# Tuning a Minibinder Against a Bacterial Pyrophosphokinase

A glutamate juts from a helix of the target, placing a negative charge near a strand rich in hydrophobic side chains. That target is 2-amino-4-hydroxy-6-hydroxymethyldihydropteridine pyrophosphokinase from Gammaproteobacteria, and its partner here is a 65-residue minibinder.

Target sequence: MIRVYIALGSNLAKPVDQVNCALEALAHMPRTKLVVCSAFYRSKPLGPQNQPDFLNAVVALDTELPPEELLDCTQAIEQNQGRVRKLERWGPRTLDLDMLLYGDRVINTERLTVPHYDMKNREFMLYPLAEIAPELVFPDGESLQTVLTHVPLNGLERW

Starting binder: REYRTLVAKNEEEYFYLFPYREGFKPQVLISSEEGIESYSFDSDEEALAFFEKRIKGKNVKITEY

Co-folded model of the target and the binder:
Amino acid sequence: MIRVYIALGSNLAKPVDQVNCALEALAHMPRTKLVVCSAFYRSKPLGPQNQPDFLNAVVALDTELPPEELLDCTQAIEQNQGRVRKLERWGPRTLDLDMLLYGDRVINTERLTVPHYDMKNREFMLYPLAEIAPELVFPDGESLQTVLTHVPLNGLERW
Amino acid sequence: REYRTLVAKNEEEYFYLFPYREGFKPQVLISSEEGIESYSFDSDEEALAFFEKRIKGKNVKITEY
Repeated sequence: MIRVYIALGSNLAKPVDQVNCALEALAHMPRTKLVVCSAFYRSKPLGPQNQPDFLNAVVALDTELPPEELLDCTQAIEQNQGRVRKLERWGPRTLDLDMLLYGDRVINTERLTVPHYDMKNREFMLYPLAEIAPELVFPDGESLQTVLTHVPLNGLERW
Repeated sequence: REYRTLVAKNEEEYFYLFPYREGFKPQVLISSEEGIESYSFDSDEEALAFFEKRIKGKNVKITEY
């Protein structure tokens, strides 16, 4: 089995319900086990204050699924949760599932970039990840703790 | 004995038991619209006992993974 980290995000339609639904769906994936999940975090909108707060979390999985098959599963979960509302096809997404890491592999295909292309700049991915995997080292040899020294907390708090 | 991931839920709350995996202590998560609680344990037995205590008297559906 390969250790995988997935970031969950939701800012619409009861984000706690969306993320719980997503966690259960992830647990149901074939040849996959949930290992640990971070607490839920709140990040404030960067623009107008009338936008909903973002809920963010990171989950660790152990899987036998190849990277693209795992991506197929997470995309199906995103679509199923986004399709529940008639107008959502063109509106904001109710759930984001982002593959952060797939073991120690570096993946660069048209469909998939792993490590996630921007995770080293996103407090709402890094801090939940550090909660569950504080000693994590990226495939390029950089430690998570070193990356965090360059990404200060900017309003991220426990939900 | 082998422990599995448990999810117990009703209309208001989700309860998760994550058993021991290499590198991680067993964990119980409890989430609702009001917030989330996270608990780590030294053993699967302690985590399961806590999980069972927290769902006691609640009408939950339990799924094993």

All structures and outcomes below are computed, and none has been checked by experiment. Each step applies substitutions to the working design, the highest-ranked binder up to that point.

## Step 1: F24Y

Problem: The binder's Phe24 sits in a loop, resting against the target's Arg3, Val35 and Val36. What does adding a hydroxyl through F24Y do?

Solution: The variant is predicted to bind much more tightly and becomes the working design. Tyr24 keeps those contacts and also reaches the target's Ile132, touching it and hydrogen-bonding to its backbone. The hydroxyl probably anchors a ring that already fits.

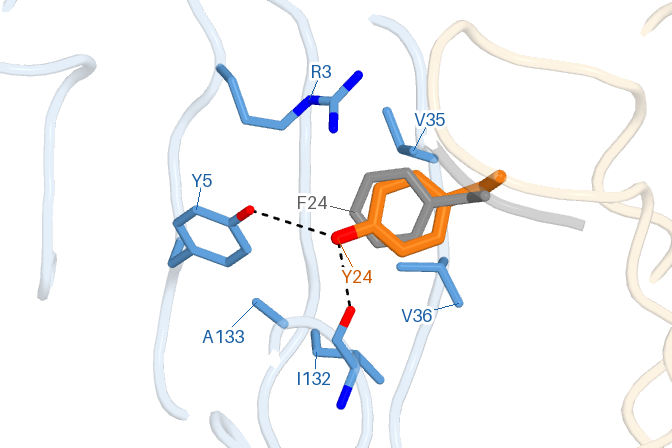
F24Y, with the old side chain gray, the new one orange and target residues, including Arg3, Val35, Val36 and Ile132, blue. Here and below, any dashes link polar atoms that lie close in one sampled model; a bond that most other predictions lack is treated as absent in the text.

## Step 2: K9Q

Problem: Lys9, on the binder's first strand, forms a salt bridge with the target's helical glutamate, Glu24. How does the neutral replacement K9Q fare?

Solution: It ranks far lower, so Lys9 stays. The variant cannot be placed reliably on the target, which leaves its contacts unknown. The charge pair likely helps locate the binder in a way that an amide cannot.

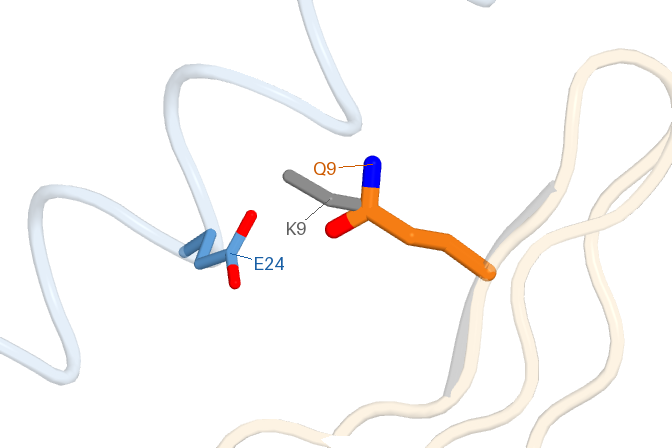
K9Q beside the target's Glu24, with the variant overlaid on the earlier design's pose.

## Step 3: Y24Q

Problem: The binder's Tyr24 touches the target's Arg3, Val35, Val36 and Ile132 and hydrogen-bonds to the Ile132 backbone. What follows when Y24Q trades the ring for an amide?

Solution: The modelled interaction gets weaker, and Tyr24 is retained. Glutamine preserves the hydrogen bond and the valine contacts but no longer nestles against Arg3 or Ile132. This spot apparently rewards a broad ring and a hydrogen bond together.

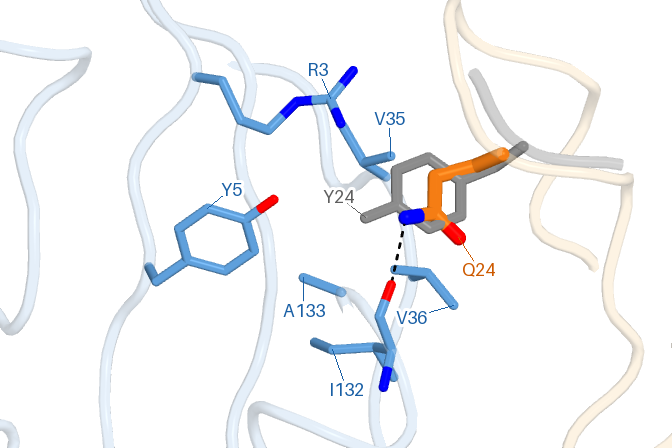
Y24Q among the target's Arg3, Val35, Val36 and Ile132.

## Step 4: Y16F

Problem: On the binder's second strand, Tyr16 leans on the target's Leu23 and hydrogen-bonds to the side chain and backbone of its Asn20. What does removing the hydroxyl through Y16F do?

Solution: Phe16 comes out far ahead in the prediction and joins the working design. Its ring lies against both Asn20 and Leu23. Plausibly, the hydroxyl's bonds do not repay the cost of taking it out of water, and a plain ring fits the helix more comfortably.

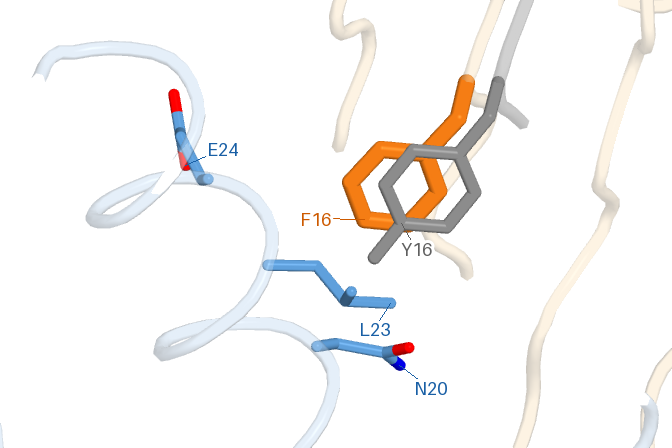
Y16F next to the target's Asn20, Leu23 and Glu24.

## Step 5: V7I + F16Y + Y65N

Problem: The binder's first-strand Val7 touches the target's Glu24, and Phe16 meets the target's Asn20 and Leu23. Its fifth-strand Tyr65 lies along the target's Glu24, Ala27 and His28, hydrogen-bonding to the glutamate. How does V7I + F16Y + Y65N compare?

Solution: This is a much poorer predicted binder, and nothing is kept. Ile7 still touches Glu24, and Tyr16 bonds to Asn20 again. Asn65 gives up Glu24 and His28, instead touching the target's Lys33 and bonding to its backbone at Ala27 and Thr32. Reversing step 4 probably contributes, but the effects cannot be separated.

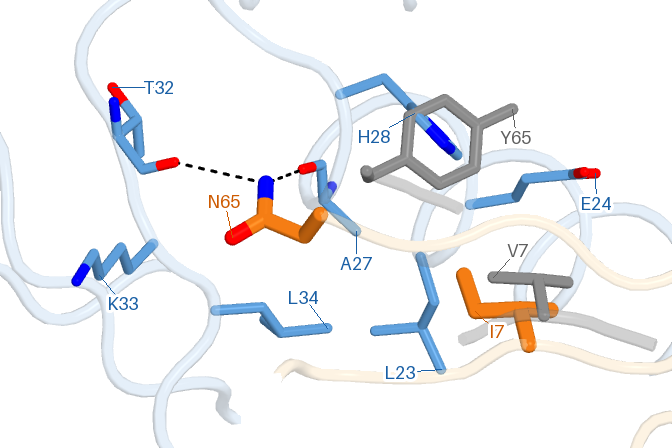
Y65N and V7I with the target's Glu24, Ala27, His28, Thr32 and Lys33.

## Step 6: T63R

Problem: Thr63, on the binder's fifth strand, only grazes the target's Glu24. What does a positive charge from T63R do here?

Solution: The ranking is essentially unchanged, and Thr63 stays. Arginine also just brushes Glu24 and forms no salt bridge, suggesting that an opposite charge needs suitable geometry to help.

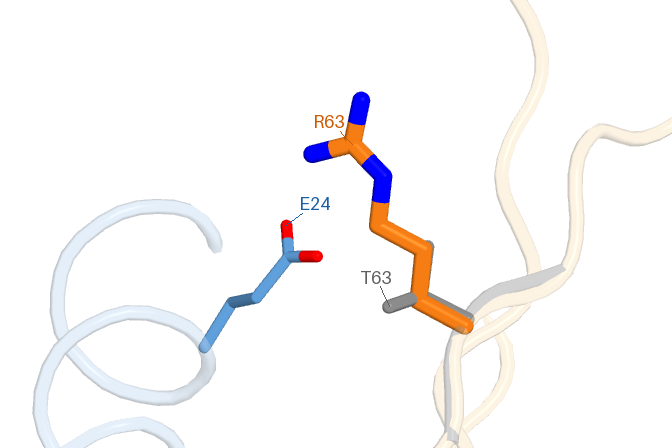
T63R near the target's Glu24.

## Step 7: R21M + E22Y + Q27R

Problem: In a binder loop, Arg21 touches the target's Lys33 and Val35, while the backbone of Glu22 hydrogen-bonds to the target's Arg3. The binder's third-strand Gln27 meets the target's Val36 and bonds to its Cys37 backbone. What comes of R21M + E22Y + Q27R?

Solution: The variant is predicted to bind far more weakly and is set aside. Met21 keeps only Val35, and Tyr22 loses the bond to Arg3. Arg27 retains the glutamine's contacts and adds a salt bridge to the target's Glu131. A disturbed loop may outweigh that addition, though no single substitution can be blamed.

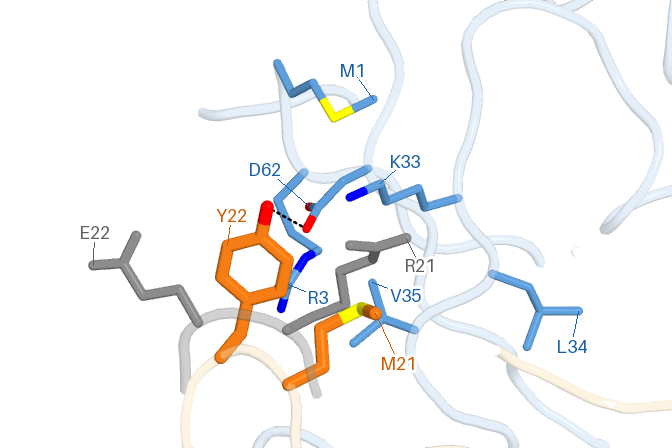
R21M and E22Y with the target's Arg3, Lys33 and Val35.

## Step 8: R21A + Q27M + S40F

Problem: The binder's Arg21 and Gln27 have the contacts just described, while its fourth-strand Ser40 makes no lasting contact with the target. What comes of R21A + Q27M + S40F?

Solution: The modelled interaction gets stronger, and all three substitutions carry forward. Ala21 still touches the target's Val35, while the binder's Met27 and Phe40 both rest on the target's Val36, although the bond to Cys37 is gone. The binder's Tyr14 also gains contact with the target's Cys21 and Glu24. More hydrophobic cover for Val36 and less positive charge near the target's Lys33 may both help, but the credit belongs to the set.

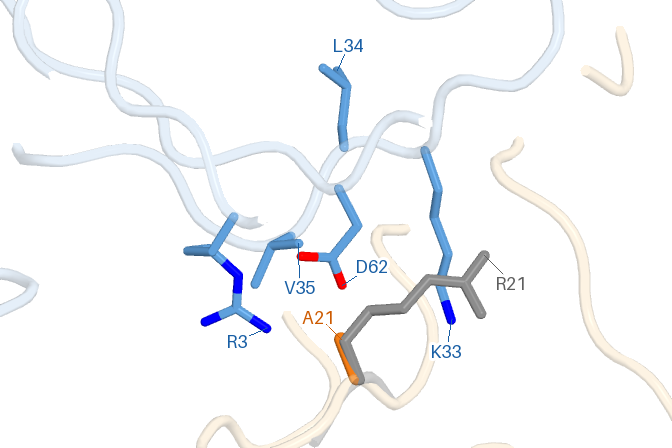
R21A facing the target's Arg3, Lys33, Leu34 and Val35.

## Step 9: Y24F + L29A + Y65F

Problem: The binder's Tyr24 and Tyr65 hydrogen-bond to the target's Ile132 and Glu24, respectively. Its third-strand Leu29 skims the target's Leu23 and Cys37. Where does Y24F + L29A + Y65F rank?

Solution: It falls far behind in the prediction, so the working design stands. Phe24 loses Ile132, Phe65 loses Glu24, and Ala29 has no persistent partner. Step 1 makes Y24F a likely contributor, while the separate costs of the others remain unknown.

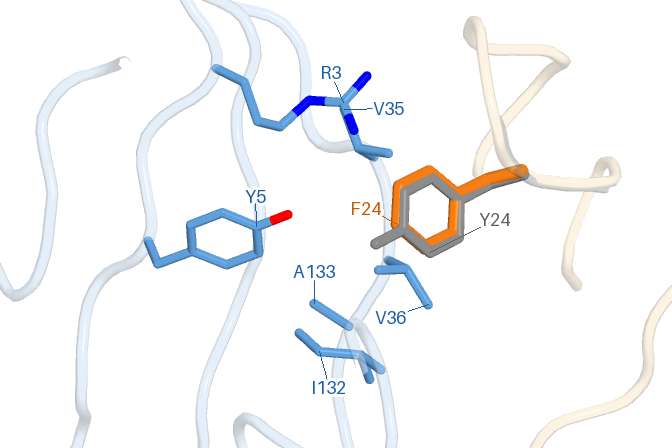
Y24F among the target's Arg3, Val35, Val36 and Ile132.

## Step 10: T63S

Problem: The binder's Thr63 still lies at the fringe of the target's Glu24. What happens when T63S removes its methyl group?

Solution: Predicted binding holds about level, and threonine remains. Serine makes the same glancing contact. Together with step 6, this suggests that the position contributes little to the interface.

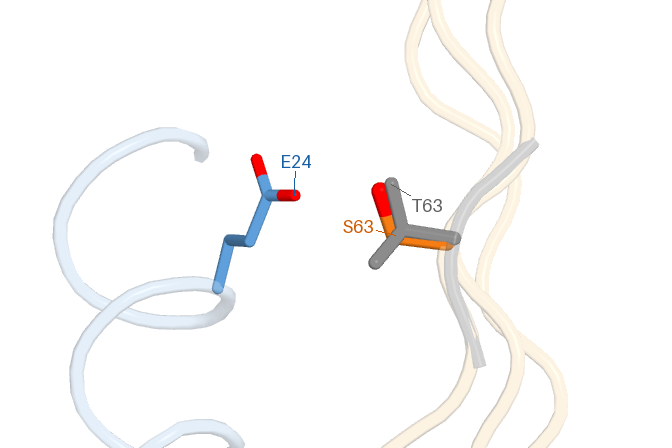
T63S near the target's Glu24.

## Step 11: A21T

Problem: The binder's loop residue Ala21 rests on the target's Val35. How does the larger, more polar side chain of A21T fare?

Solution: The two designs rank about equally, and Ala21 stays. Thr21 keeps Val35 and hydrogen-bonds to the target's Lys33, but the binder's Glu22 and Tyr24 lose their contacts with the target's Arg3. The gain and losses may cancel.

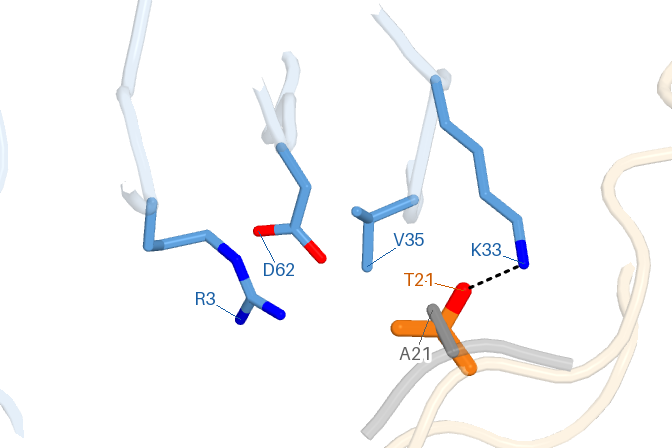
A21T with the target's Arg3, Lys33, Val35 and Asp62.

## Step 12: F18V

Problem: Phe18, on the binder's second strand, spans the target's Leu34, Val35, Val36 and Cys37. What does a smaller hydrophobic side chain, F18V, do?

Solution: The result is a poorer predicted binder, so Phe18 is kept. Valine reaches only Leu34 and Val35, and the binder's Phe40 also loses touch with Val36. This stretch seems to need the reach of a large side chain.

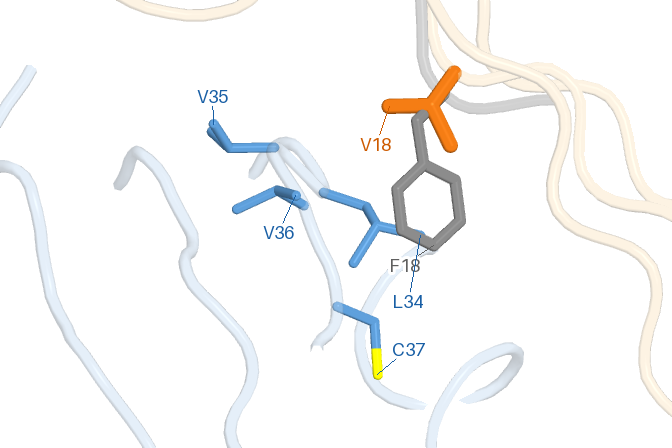
F18V against the target's Leu34, Val35, Val36 and Cys37.

## Step 13: F16R + S31M + T63I

Problem: The binder's Phe16 now covers the target's Asn20, Leu23 and Glu24. Its third-strand Ser31 hydrogen-bonds to that asparagine, and its Thr63 grazes the glutamate. How does F16R + S31M + T63I compare?

Solution: It ranks far lower and is dropped. No dependable arrangement of the complex emerges, so contacts cannot explain the result. A charge against Leu23 and the loss of the serine hydroxyl are plausible causes, but neither is isolated.

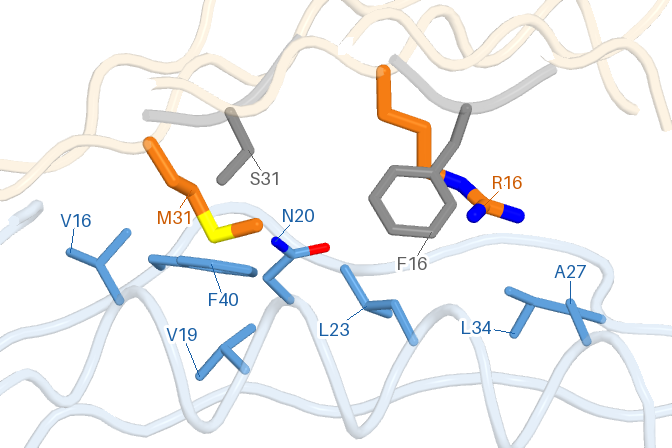
S31M and F16R with the target's Val16, Asn20, Leu23 and Phe40.

## Step 14: K9E + Y14T + A21E

Problem: The binder's Lys9 pairs with the target's Glu24, its second-strand Tyr14 lies over the target's Asn20, Cys21 and Glu24, and its Ala21 touches the target's Val35. What does K9E + Y14T + A21E do?

Solution: The modelled interaction gets much weaker, and the working design is unchanged. The variant's placement is too uncertain to assign contacts. Glu9 may repel Glu24, consistent with the need for positive charge suggested by step 2, though the lost ring and the other new acid could also matter.

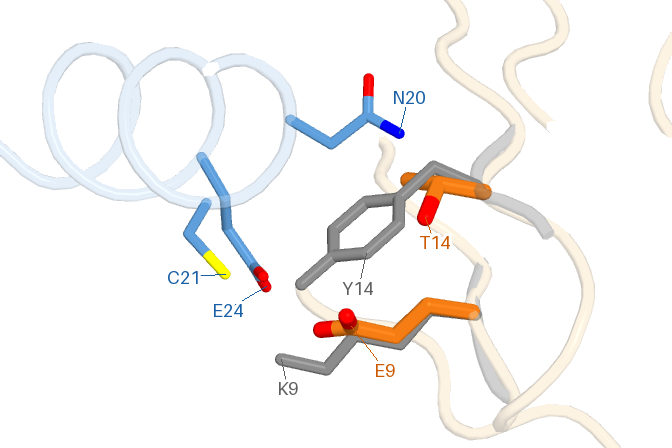
Y14T and K9E near the target's Asn20, Cys21 and Glu24, with the variant overlaid on the earlier design's pose.

## Step 15: E22D

Problem: The binder's loop residue Glu22 hydrogen-bonds through its backbone to the target's Arg3. What happens when E22D shortens the side chain?

Solution: The prediction hardly moves, and Glu22 stays. Aspartate keeps the bond, and the binder's Met27 picks up contact with the target's Cys37. A backbone interaction presumably tolerates such a modest change.

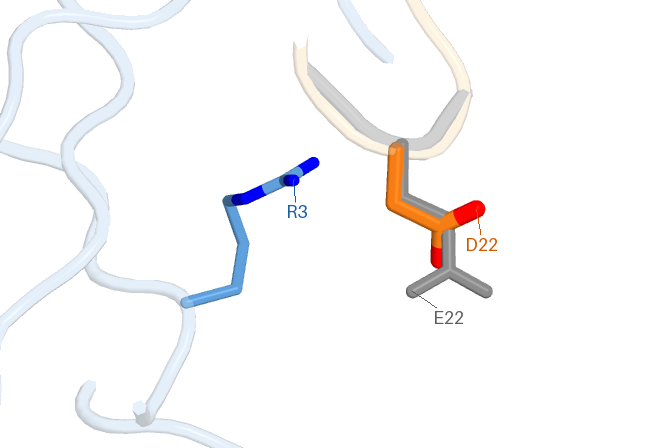
E22D beside the target's Arg3.

## Step 16: S31Y

Problem: The binder's Ser31 uses both backbone and side chain to hydrogen-bond with the target's Asn20. What happens when S31Y puts the hydroxyl on a ring?

Solution: The variant is predicted to bind much more weakly, so Ser31 remains. The binder adopts a different pose, with Tyr31 against the target's Ala76, Ile77 and Asn80. The ring is probably too bulky for the close approach to Asn20.

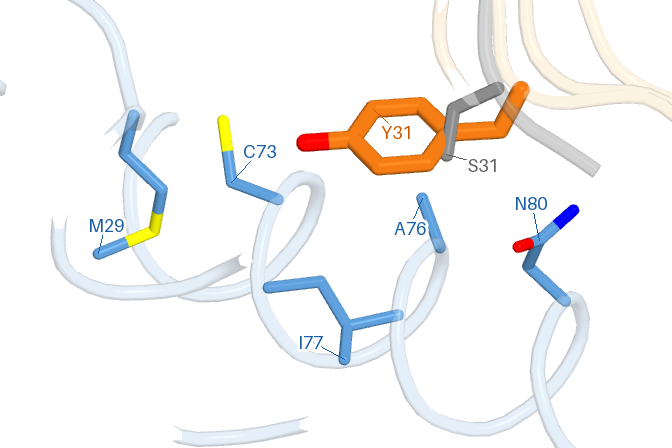
S31Y near the target's Ala76, Ile77 and Asn80, with the old binder overlaid on the new pose.

## What the target asks of a binder

The best design overall comes from step 8. It carries Y16F + R21A + F24Y + Q27M + S40F and ranks far above the start, with a confidently predicted interface.

Final binder: REYRTLVAKNEEEYFFLFPYAEGYKPMVLISSEEGIESYFFDSDEEALAFFEKRIKGKNVKITEY

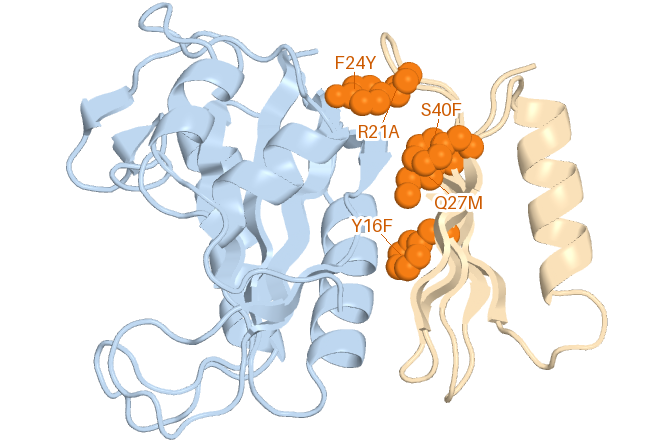
The final complex, with the target pale blue, the binder pale orange and side chains that differ from the start as orange spheres.

Along the target's helix, the predictions favor a positive charge at binder position 9 to pair with Glu24, a plain aromatic ring at 16 against Asn20 and Leu23, and a small hydrogen-bonding residue at 31 beside Asn20. The binder's Tyr14 and Tyr65 also line this helix, although they are only tested alongside other substitutions.

Along the target's strand from Leu34 to Cys37, they favor a large hydrophobic ring at binder position 18 and tyrosine at 24, whose hydroxyl can reach the target's Ile132 backbone. The binder's Ala21, Met27 and Phe40 are favored as a group, while position 63 tolerates both replacements tried alone.

The predictions argue against neutralizing position 9, shrinking 18, putting bulk at 31, or taking either the ring or the hydroxyl from 24. They also argue against judging a design by hydrogen bonds alone: a bonded tyrosine hydroxyl is favored at position 24 and disfavored at 16.